# Fitting a nanobody to prefoldin subunit 6

The target is prefoldin subunit 6 from a fungus, part of a chaperone complex that helps other proteins fold. The binder is a nanobody, a small single-domain antibody fragment that usually grips its target through three loops, CDR1 to CDR3. Everything here, from the shapes of the complexes to the verdicts on binding, was calculated by a model, and nothing was measured at the bench.

Target sequence: MSAPSVDLQAASAEYQKLQLELANTIEGRQRLEAQLSENEAVKKEFEQLTQENTVYKLLGPVLVKQDQADAKANVNKRLEFIQSEIKRLEGQLKELQSKQEKKKQEVGF

Starting nanobody sequence: DVQLVESGGGLVQPGGSLRLSCAASESIWGFPRMAWYRQGPGEQRELVAVIYRFGFLIYADSVKGRFTISRDNAKNMVYLLMSNLRPEDTAVYYCNRDPPRPWGQGTQVTVSS

Predicted starting complex, target first:
């Protein structure tokens, strides 16, 4: 295998940077997937609520009463946002994996 | 196979307080939802309070302002702090992640003068 015009020290440093970026992006996707799963469970909970239940959100040390209709709408907006962020991170992962493979070939891994 | 064990029930006078505990056999950090239910004599089991990991709480209106649900992830515990207790709060109290998951033995709370 031949890698013309390659500075091996610079290529190795960039490869290590890509490994860190990949790890961080994977962790970010895992956090978003956990938030997605919880918000899906909250949505199901809200479908079963009656008017004899009161919803609160903990903001720091304070409980803030939530109107049920507003809470349902806000959960749907959060689900849409989280899903779009997961798609964005999946795109970033594909790009980083391609860059990592190219750089790996340059340094002879 | 997570086991949940309720404790802390007892006999109290009206106006009194109790703290119920729910001990989990595994880390509760992985459980997004934890809840307390109760079942009075001849009644169906009813939801009392729910706590979500990311900050949502739900209370039955019959207990709001008197009961507080909390979770302590370091101790794998969920609590129900009950204050200003009334005779109608008499029930067996259960914790559960999500029905229809198996129920534990529960803990009896009796409010009587």

Residues are numbered in sequence along each chain, not by an antibody scheme.

In the starting model, the nanobody leaned on the target mainly through CDR2. The target offered a helix carrying E38, A41, V42, E45 and F46, next to a strand region running from N53 to L58. Two binder arginines faced acidic residues on that helix: R33 in CDR1 formed a salt bridge with E45, and R53 in CDR2 formed one with E38. Y52 sat over the helix between them, while F56 lay against V42, F46 and K57. Further along, binder residues G55, L57 and Y59 paired backbone to backbone with the target's L58, Y56 and T54, much as neighbouring strands do in a sheet. One awkward spot was K64 of the binder, close to the target's K65, which has the same charge.

Each mutant below was built on the parent, meaning the best predicted design up to that point, and was compared with it.

## Y52F

The Y52F mutant was a better predicted binder than the starting design, and it became the parent. Y52, in CDR2, had touched the target's E38, A41, V42 and E45, with side-chain hydrogen bonds to E45 and to the backbone of A41. F52 kept its contact with A41, V42 and E45 but lost both hydrogen bonds and the touch on E38. Phenylalanine is tyrosine without the hydroxyl, so a plausible reading is that a purely nonpolar ring suits this patch better than one with a polar group to satisfy. Nearby, D98 in CDR3 gained a salt bridge with the target's K44.

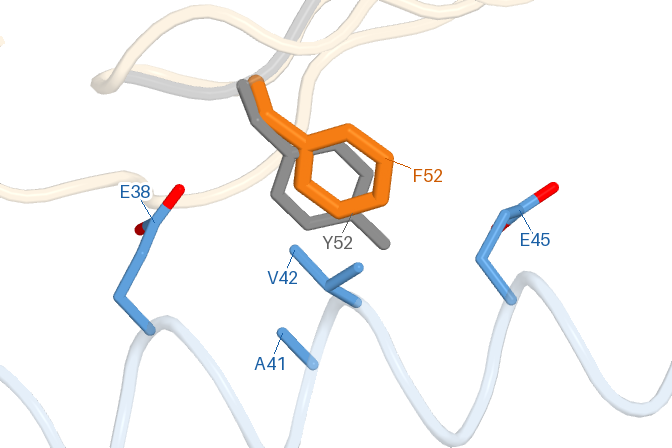
Y52F with the target's E38, A41, V42 and E45; the old side chain is gray, the new one orange and the target's residues blue. These views use one predicted model apiece and draw its polar contacts as dashes; only those that persist from model to model count as bonds in the text.

## R33Y

Replacing R33 with tyrosine was predicted to be severely damaging, so the parent stayed as it was. In the parent, this CDR1 arginine held the target's E45 through a salt bridge. For the mutant, the model could not settle on a reliable arrangement, so its contacts cannot be read. Tyrosine carries no positive charge, and the loss of that charge opposite an acidic residue is the likeliest explanation.

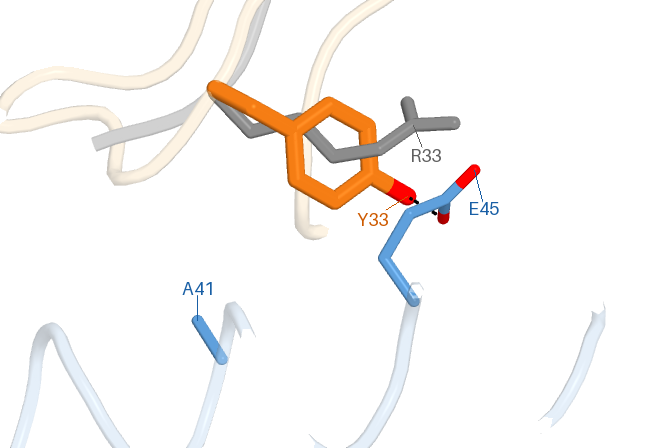
R33Y with the target's A41 and E45.

## P32Q

The P32Q mutant was predicted to be tolerated, with no real change in binding, and was not carried forward. P32, next door in CDR1, had rested against the target's E38 and A41. Q32 stayed against E38 but let go of A41. Exchanging a compact nonpolar residue for a longer polar one made little difference, which suggests that this edge of the interface is not demanding.

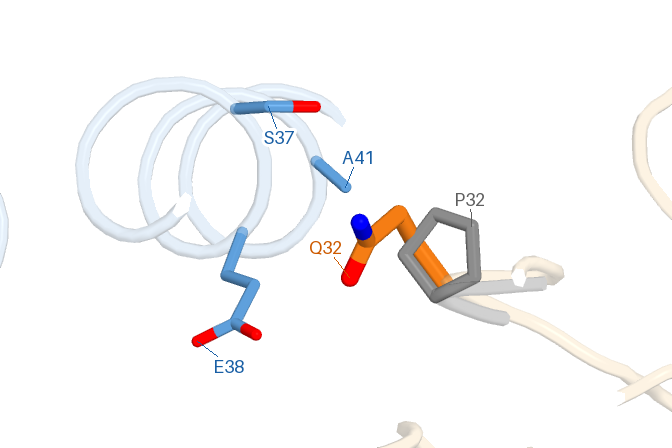
P32Q with the target's S37, E38 and A41.

## G55R and F56L

This double mutant, G55R with F56L, performed about as well in silico as the parent, which was kept. Both positions are in CDR2. R55 preserved the backbone pairing with the target's L58, as might be expected of a contact that does not depend on the side chain. L56 still lay against V42, F46 and V55 but no longer reached K57. Since the two replacements came together, a small gain from one could be hiding a small loss from the other.

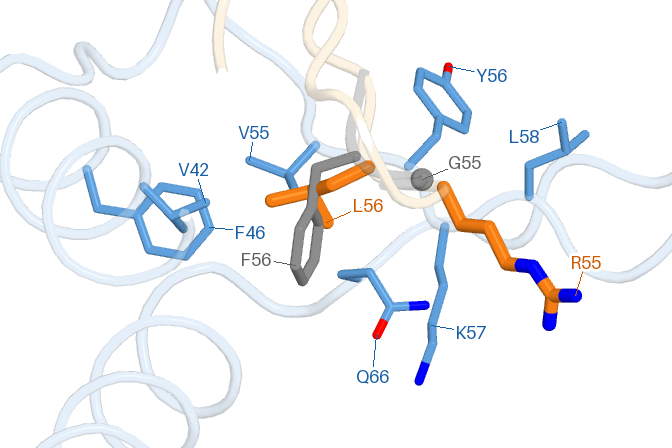
G55R and F56L with the target's V42, F46, V55, Y56, K57, L58 and Q66.

## R33N and Y59W

Together, R33N and Y59W were predicted to be severely damaging, and the parent was retained. R33 had supplied the salt bridge to the target's E45. Y59, at the far end of CDR2, had paired by backbone with T54 and rested against Y56. The model found no dependable position for either new residue. Asparagine is uncharged and cannot replace the salt bridge, which may account for much of the damage, but this pair does not show what Y59W would do alone.

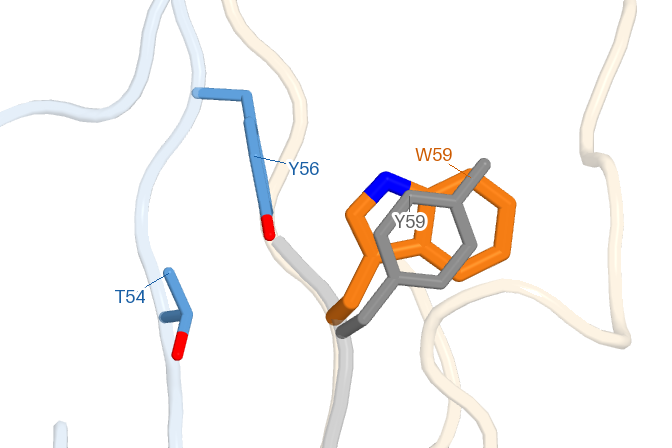
Y59W with the target's T54 and Y56.

## G55K

The G55K mutant was predicted to be tolerated, neither helping nor hurting noticeably, and the parent did not change. K55 kept the backbone pairing with the target's L58. The only other difference was a lost contact between the binder's D61 and the target's N53. The long, charged side chain made no recorded contact of its own, in keeping with a position that works through its backbone.

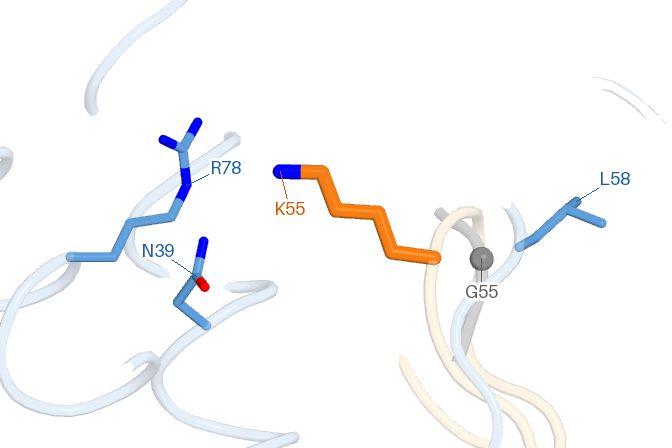
G55K with the target's N39, L58 and R78.

## F56W

Replacing F56 with tryptophan was predicted to be advantageous, and this mutant became the new parent. F56 had touched the target's V42, F46, V55 and K57. W56 kept all four and added Q66, A71 and V75, so it now also reached a second helix. Tryptophan has the largest side chain of all, and its broad, mostly nonpolar surface probably suits a patch lined with valines, an alanine and a phenylalanine.

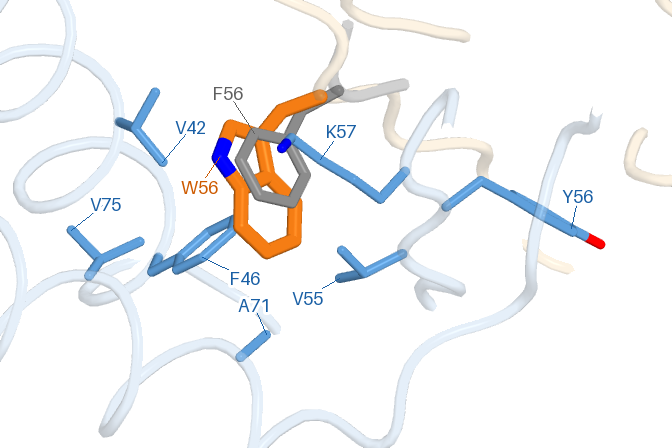
F56W with the target's V42, F46, V55, Y56, K57, A71 and V75.

## R33Y, with W56 in place

Tried again on the new parent, R33Y was once more predicted to be severely damaging, and it was rejected. This time the contacts could be read. Y33 still touched the target's E45 and formed a hydrogen bond with it, but the salt bridge was gone. The binder's V50 and I58 also lost their contacts with E45. A neutral hydrogen bond seems to be a poor substitute for a full positive charge facing this glutamate.

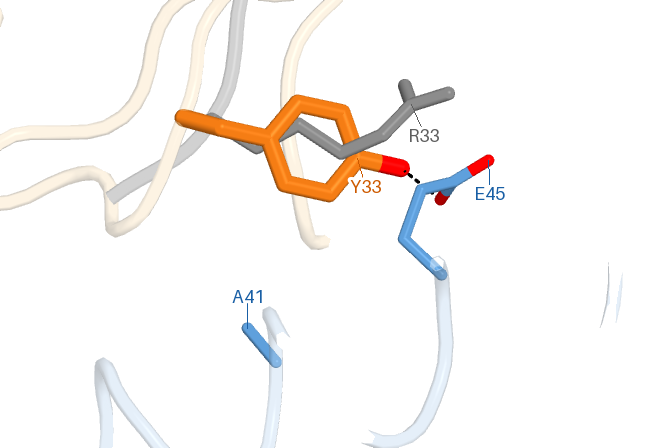
R33Y in the W56 parent with the target's A41 and E45.

## R53K

The R53K mutant was predicted to bind about as well as the parent, which remained in place. R53, in CDR2, had formed a salt bridge with the target's E38 and a hydrogen bond to it from its own backbone. K53 kept the salt bridge and rested against E38, though the backbone hydrogen bond disappeared, as did the one from neighbouring F54. Lysine and arginine are both positively charged, which probably explains why the exchange cost so little.

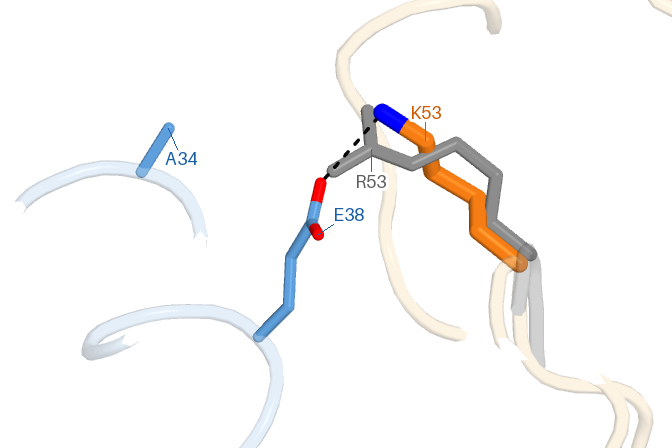
R53K with the target's A34 and E38.

## R33H

With histidine at position 33, the mutant was a poorer predicted binder, though the drop was smaller than with tyrosine. The parent was kept. Where R33 had held the target's E45 by both contact and salt bridge, H33 only grazed it. F52 also lost its touch on E38 and A41. Histidine is shorter than arginine and is often uncharged near neutral pH, so it is a weak stand-in for a long, reliably positive side chain.

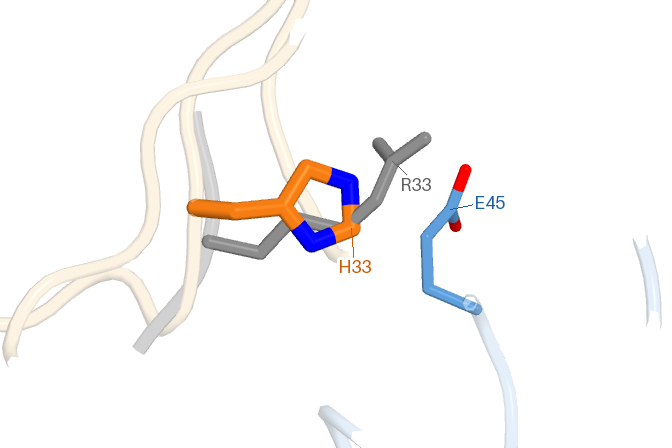
R33H with the target's E45.

## P32L and F52Q

The pair P32L and F52Q underperformed the parent in silico and was not adopted. L32 kept the proline's contacts with the target's E38 and A41. Q52 held on to V42 and gained a hydrogen bond to E45, but it gave up the contacts with E38 and A41 that F52 had made. A polar side chain may be a poor match for the place of a nonpolar ring, although the pair cannot show how much each replacement contributed.

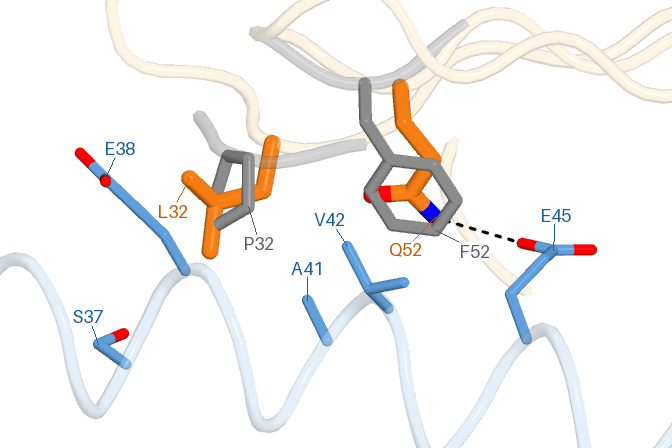
P32L and F52Q with the target's S37, E38, A41, V42 and E45.

## G55T

The G55T mutant was predicted to be tolerated, with binding much like the parent's, so nothing was carried forward. T55 maintained the backbone pairing with the target's L58 and added a contact with K57. That extra touch brought no visible benefit, and the contacts do not explain why.

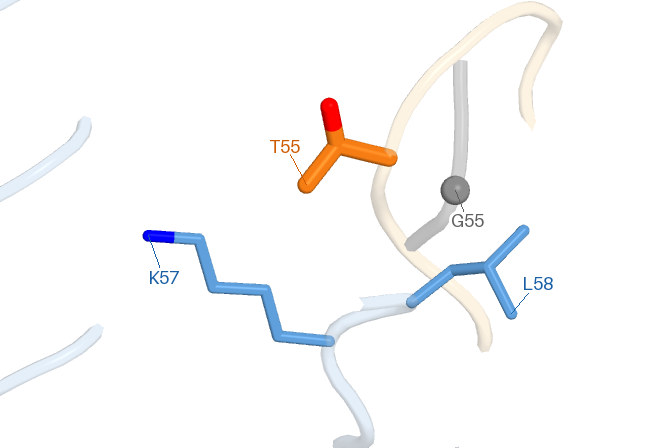
G55T with the target's K57 and L58.

## D98Q

Replacing D98 with glutamine made no appreciable predicted difference, and the parent stood. In CDR3, D98 had formed a salt bridge with the target's K44. Q98, which is neutral, lost it and made only a glancing contact with E45. Here, unlike at position 33, the model put little value on the charge pair, perhaps because it contributes little to the interface as a whole.

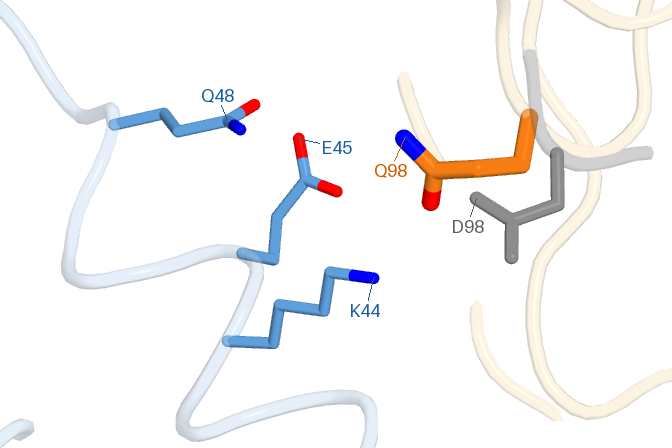
D98Q with the target's K44, E45 and Q48.

## F31M

The F31M mutant was predicted to be tolerated and left the parent unchanged. F31 is in CDR1, but neither the phenylalanine nor the methionine that replaced it kept any lasting contact with the target. Exchanging one nonpolar residue for another away from the interface would not be expected to matter much.

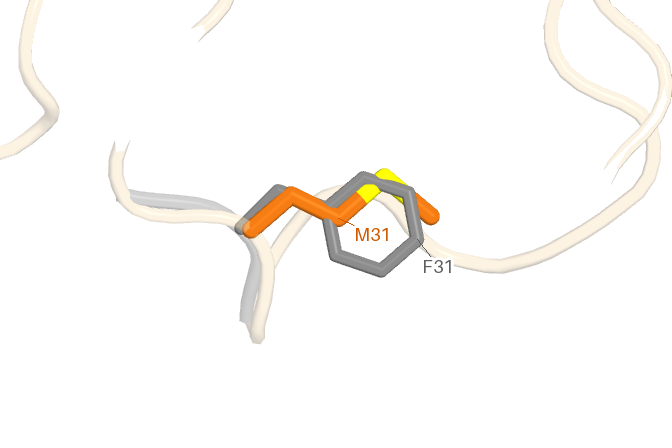
F31M, with no target residue close enough to be drawn.

## W56K and I58S

The double mutant W56K and I58S was predicted to be severely damaging, and the parent was kept. W56 had spanned the target's V42, F46, V55, K57, Q66, A71 and V75, while I58 had touched E45, F46, L49 and N53. The model could not place either new residue with any confidence. Putting a charged residue and a small polar one where two nonpolar side chains had been is a likely cause, but the damage cannot be divided between them.

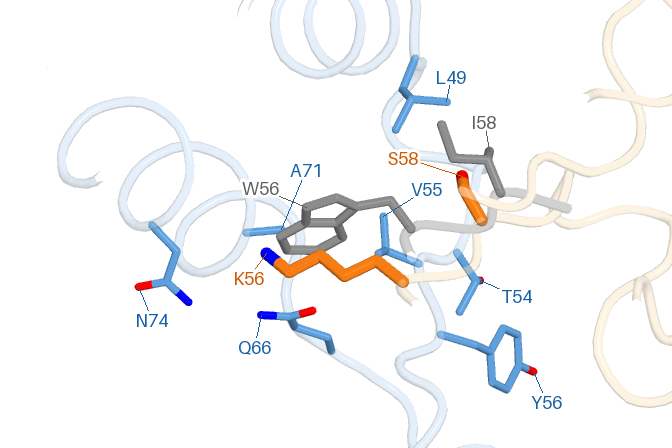
W56K and I58S with the target's L49, T54, V55, Y56, Q66, A71 and N74.

## R53K and F54A

Combining R53K with F54A was predicted to be advantageous, and the double mutant became the parent. K53 again kept its salt bridge with the target's E38. A54 still touched E38, but its backbone hydrogen bond now went to K57 instead. W56 gained a contact with N74, while F52 lost E38 and V50 lost E45. Since R53K alone had made no real difference in the same parent, the gain appears to need F54A, either by itself or together with K53. A smaller side chain at 54 may let the loop settle differently, but F54A was never tried alone.

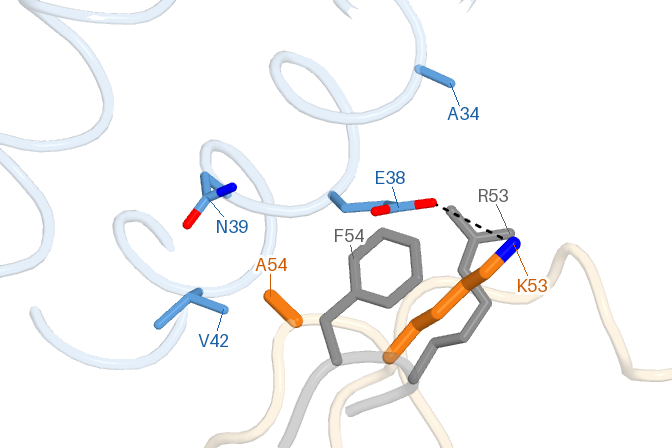
R53K and F54A with the target's A34, E38, N39 and V42.

## L57V

The L57V mutant was predicted to be tolerated, performing on a par with the parent, which was kept. V57 retained both of the leucine's interactions, the backbone pairing with the target's Y56 and the contact with L63. Valine is slightly smaller but just as nonpolar, which fits the lack of change.

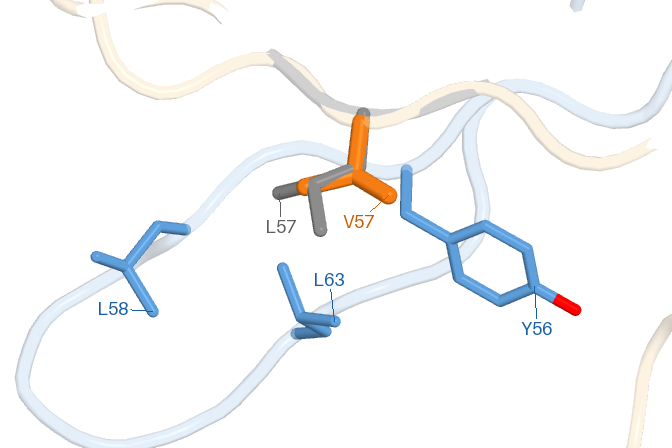
L57V with the target's Y56, L58 and L63.

## The design that came out on top

The best predicted design carries Y52F, R53K, F54A and F56W. It was a far better predicted binder than the starting nanobody, and the model was confident in its interface.

Final nanobody sequence: DVQLVESGGGLVQPGGSLRLSCAASESIWGFPRMAWYRQGPGEQRELVAVIFKAGWLIYADSVKGRFTISRDNAKNMVYLLMSNLRPEDTAVYYCNRDPPRPWGQGTQVTVSS

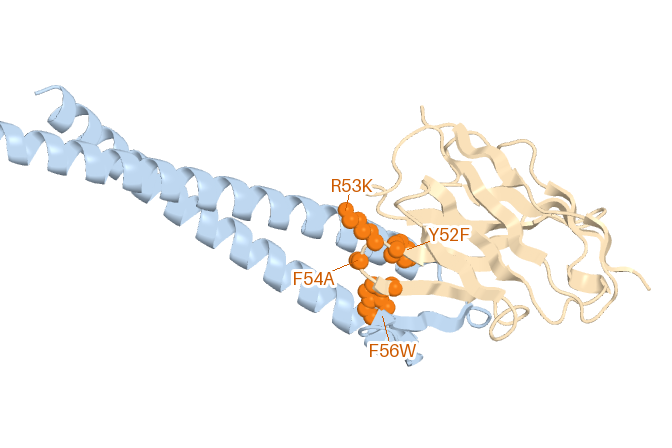
The whole final complex, with the target in pale blue, the binder in pale orange and the side chains that differ from the start shown as orange spheres.

## What this target wants from a binder

The predictions favor a positively charged residue facing each of two glutamates on the target's helix. At binder position 33, opposite E45, arginine is strongly preferred: tyrosine was severely damaging in two parents, histidine was poorer, and asparagine failed in a pair. At position 53, opposite E38, lysine and arginine served about equally well, and nothing uncharged was tested.

Between and beside those charges, the predictions favor nonpolar bulk. Phenylalanine at 52 outperformed tyrosine, and glutamine there was part of a poorer pair. Tryptophan at 56 was better than phenylalanine, apparently because it covers more of the patch formed by V42, F46, V55, A71 and V75. Leucine at 56 was tolerated alongside G55R, so a smaller nonpolar residue may also serve. Lysine at 56 and serine at 58 were severely damaging together, which makes polar replacements risky here without showing which was worse. Alanine at 54 looks promising, but it was tested only alongside R53K.

Positions 55 and 57 pair with the target's strand through their backbones. Threonine and lysine were tolerated at 55, as was valine at 57. Y59 pairs in the same way, but its only replacement came with R33N, so its own needs remain unknown. Positions 31, 32 and 98 look forgiving, since their single replacements changed little.

The main things to avoid are losing the positive charge at 33 and placing polar groups where the nonpolar side chains sit. A new hydrogen bond is not automatically a gain: tyrosine at 33 made one to E45 and still fared badly, while the tyrosine at 52 gave up two and the design was predicted to improve.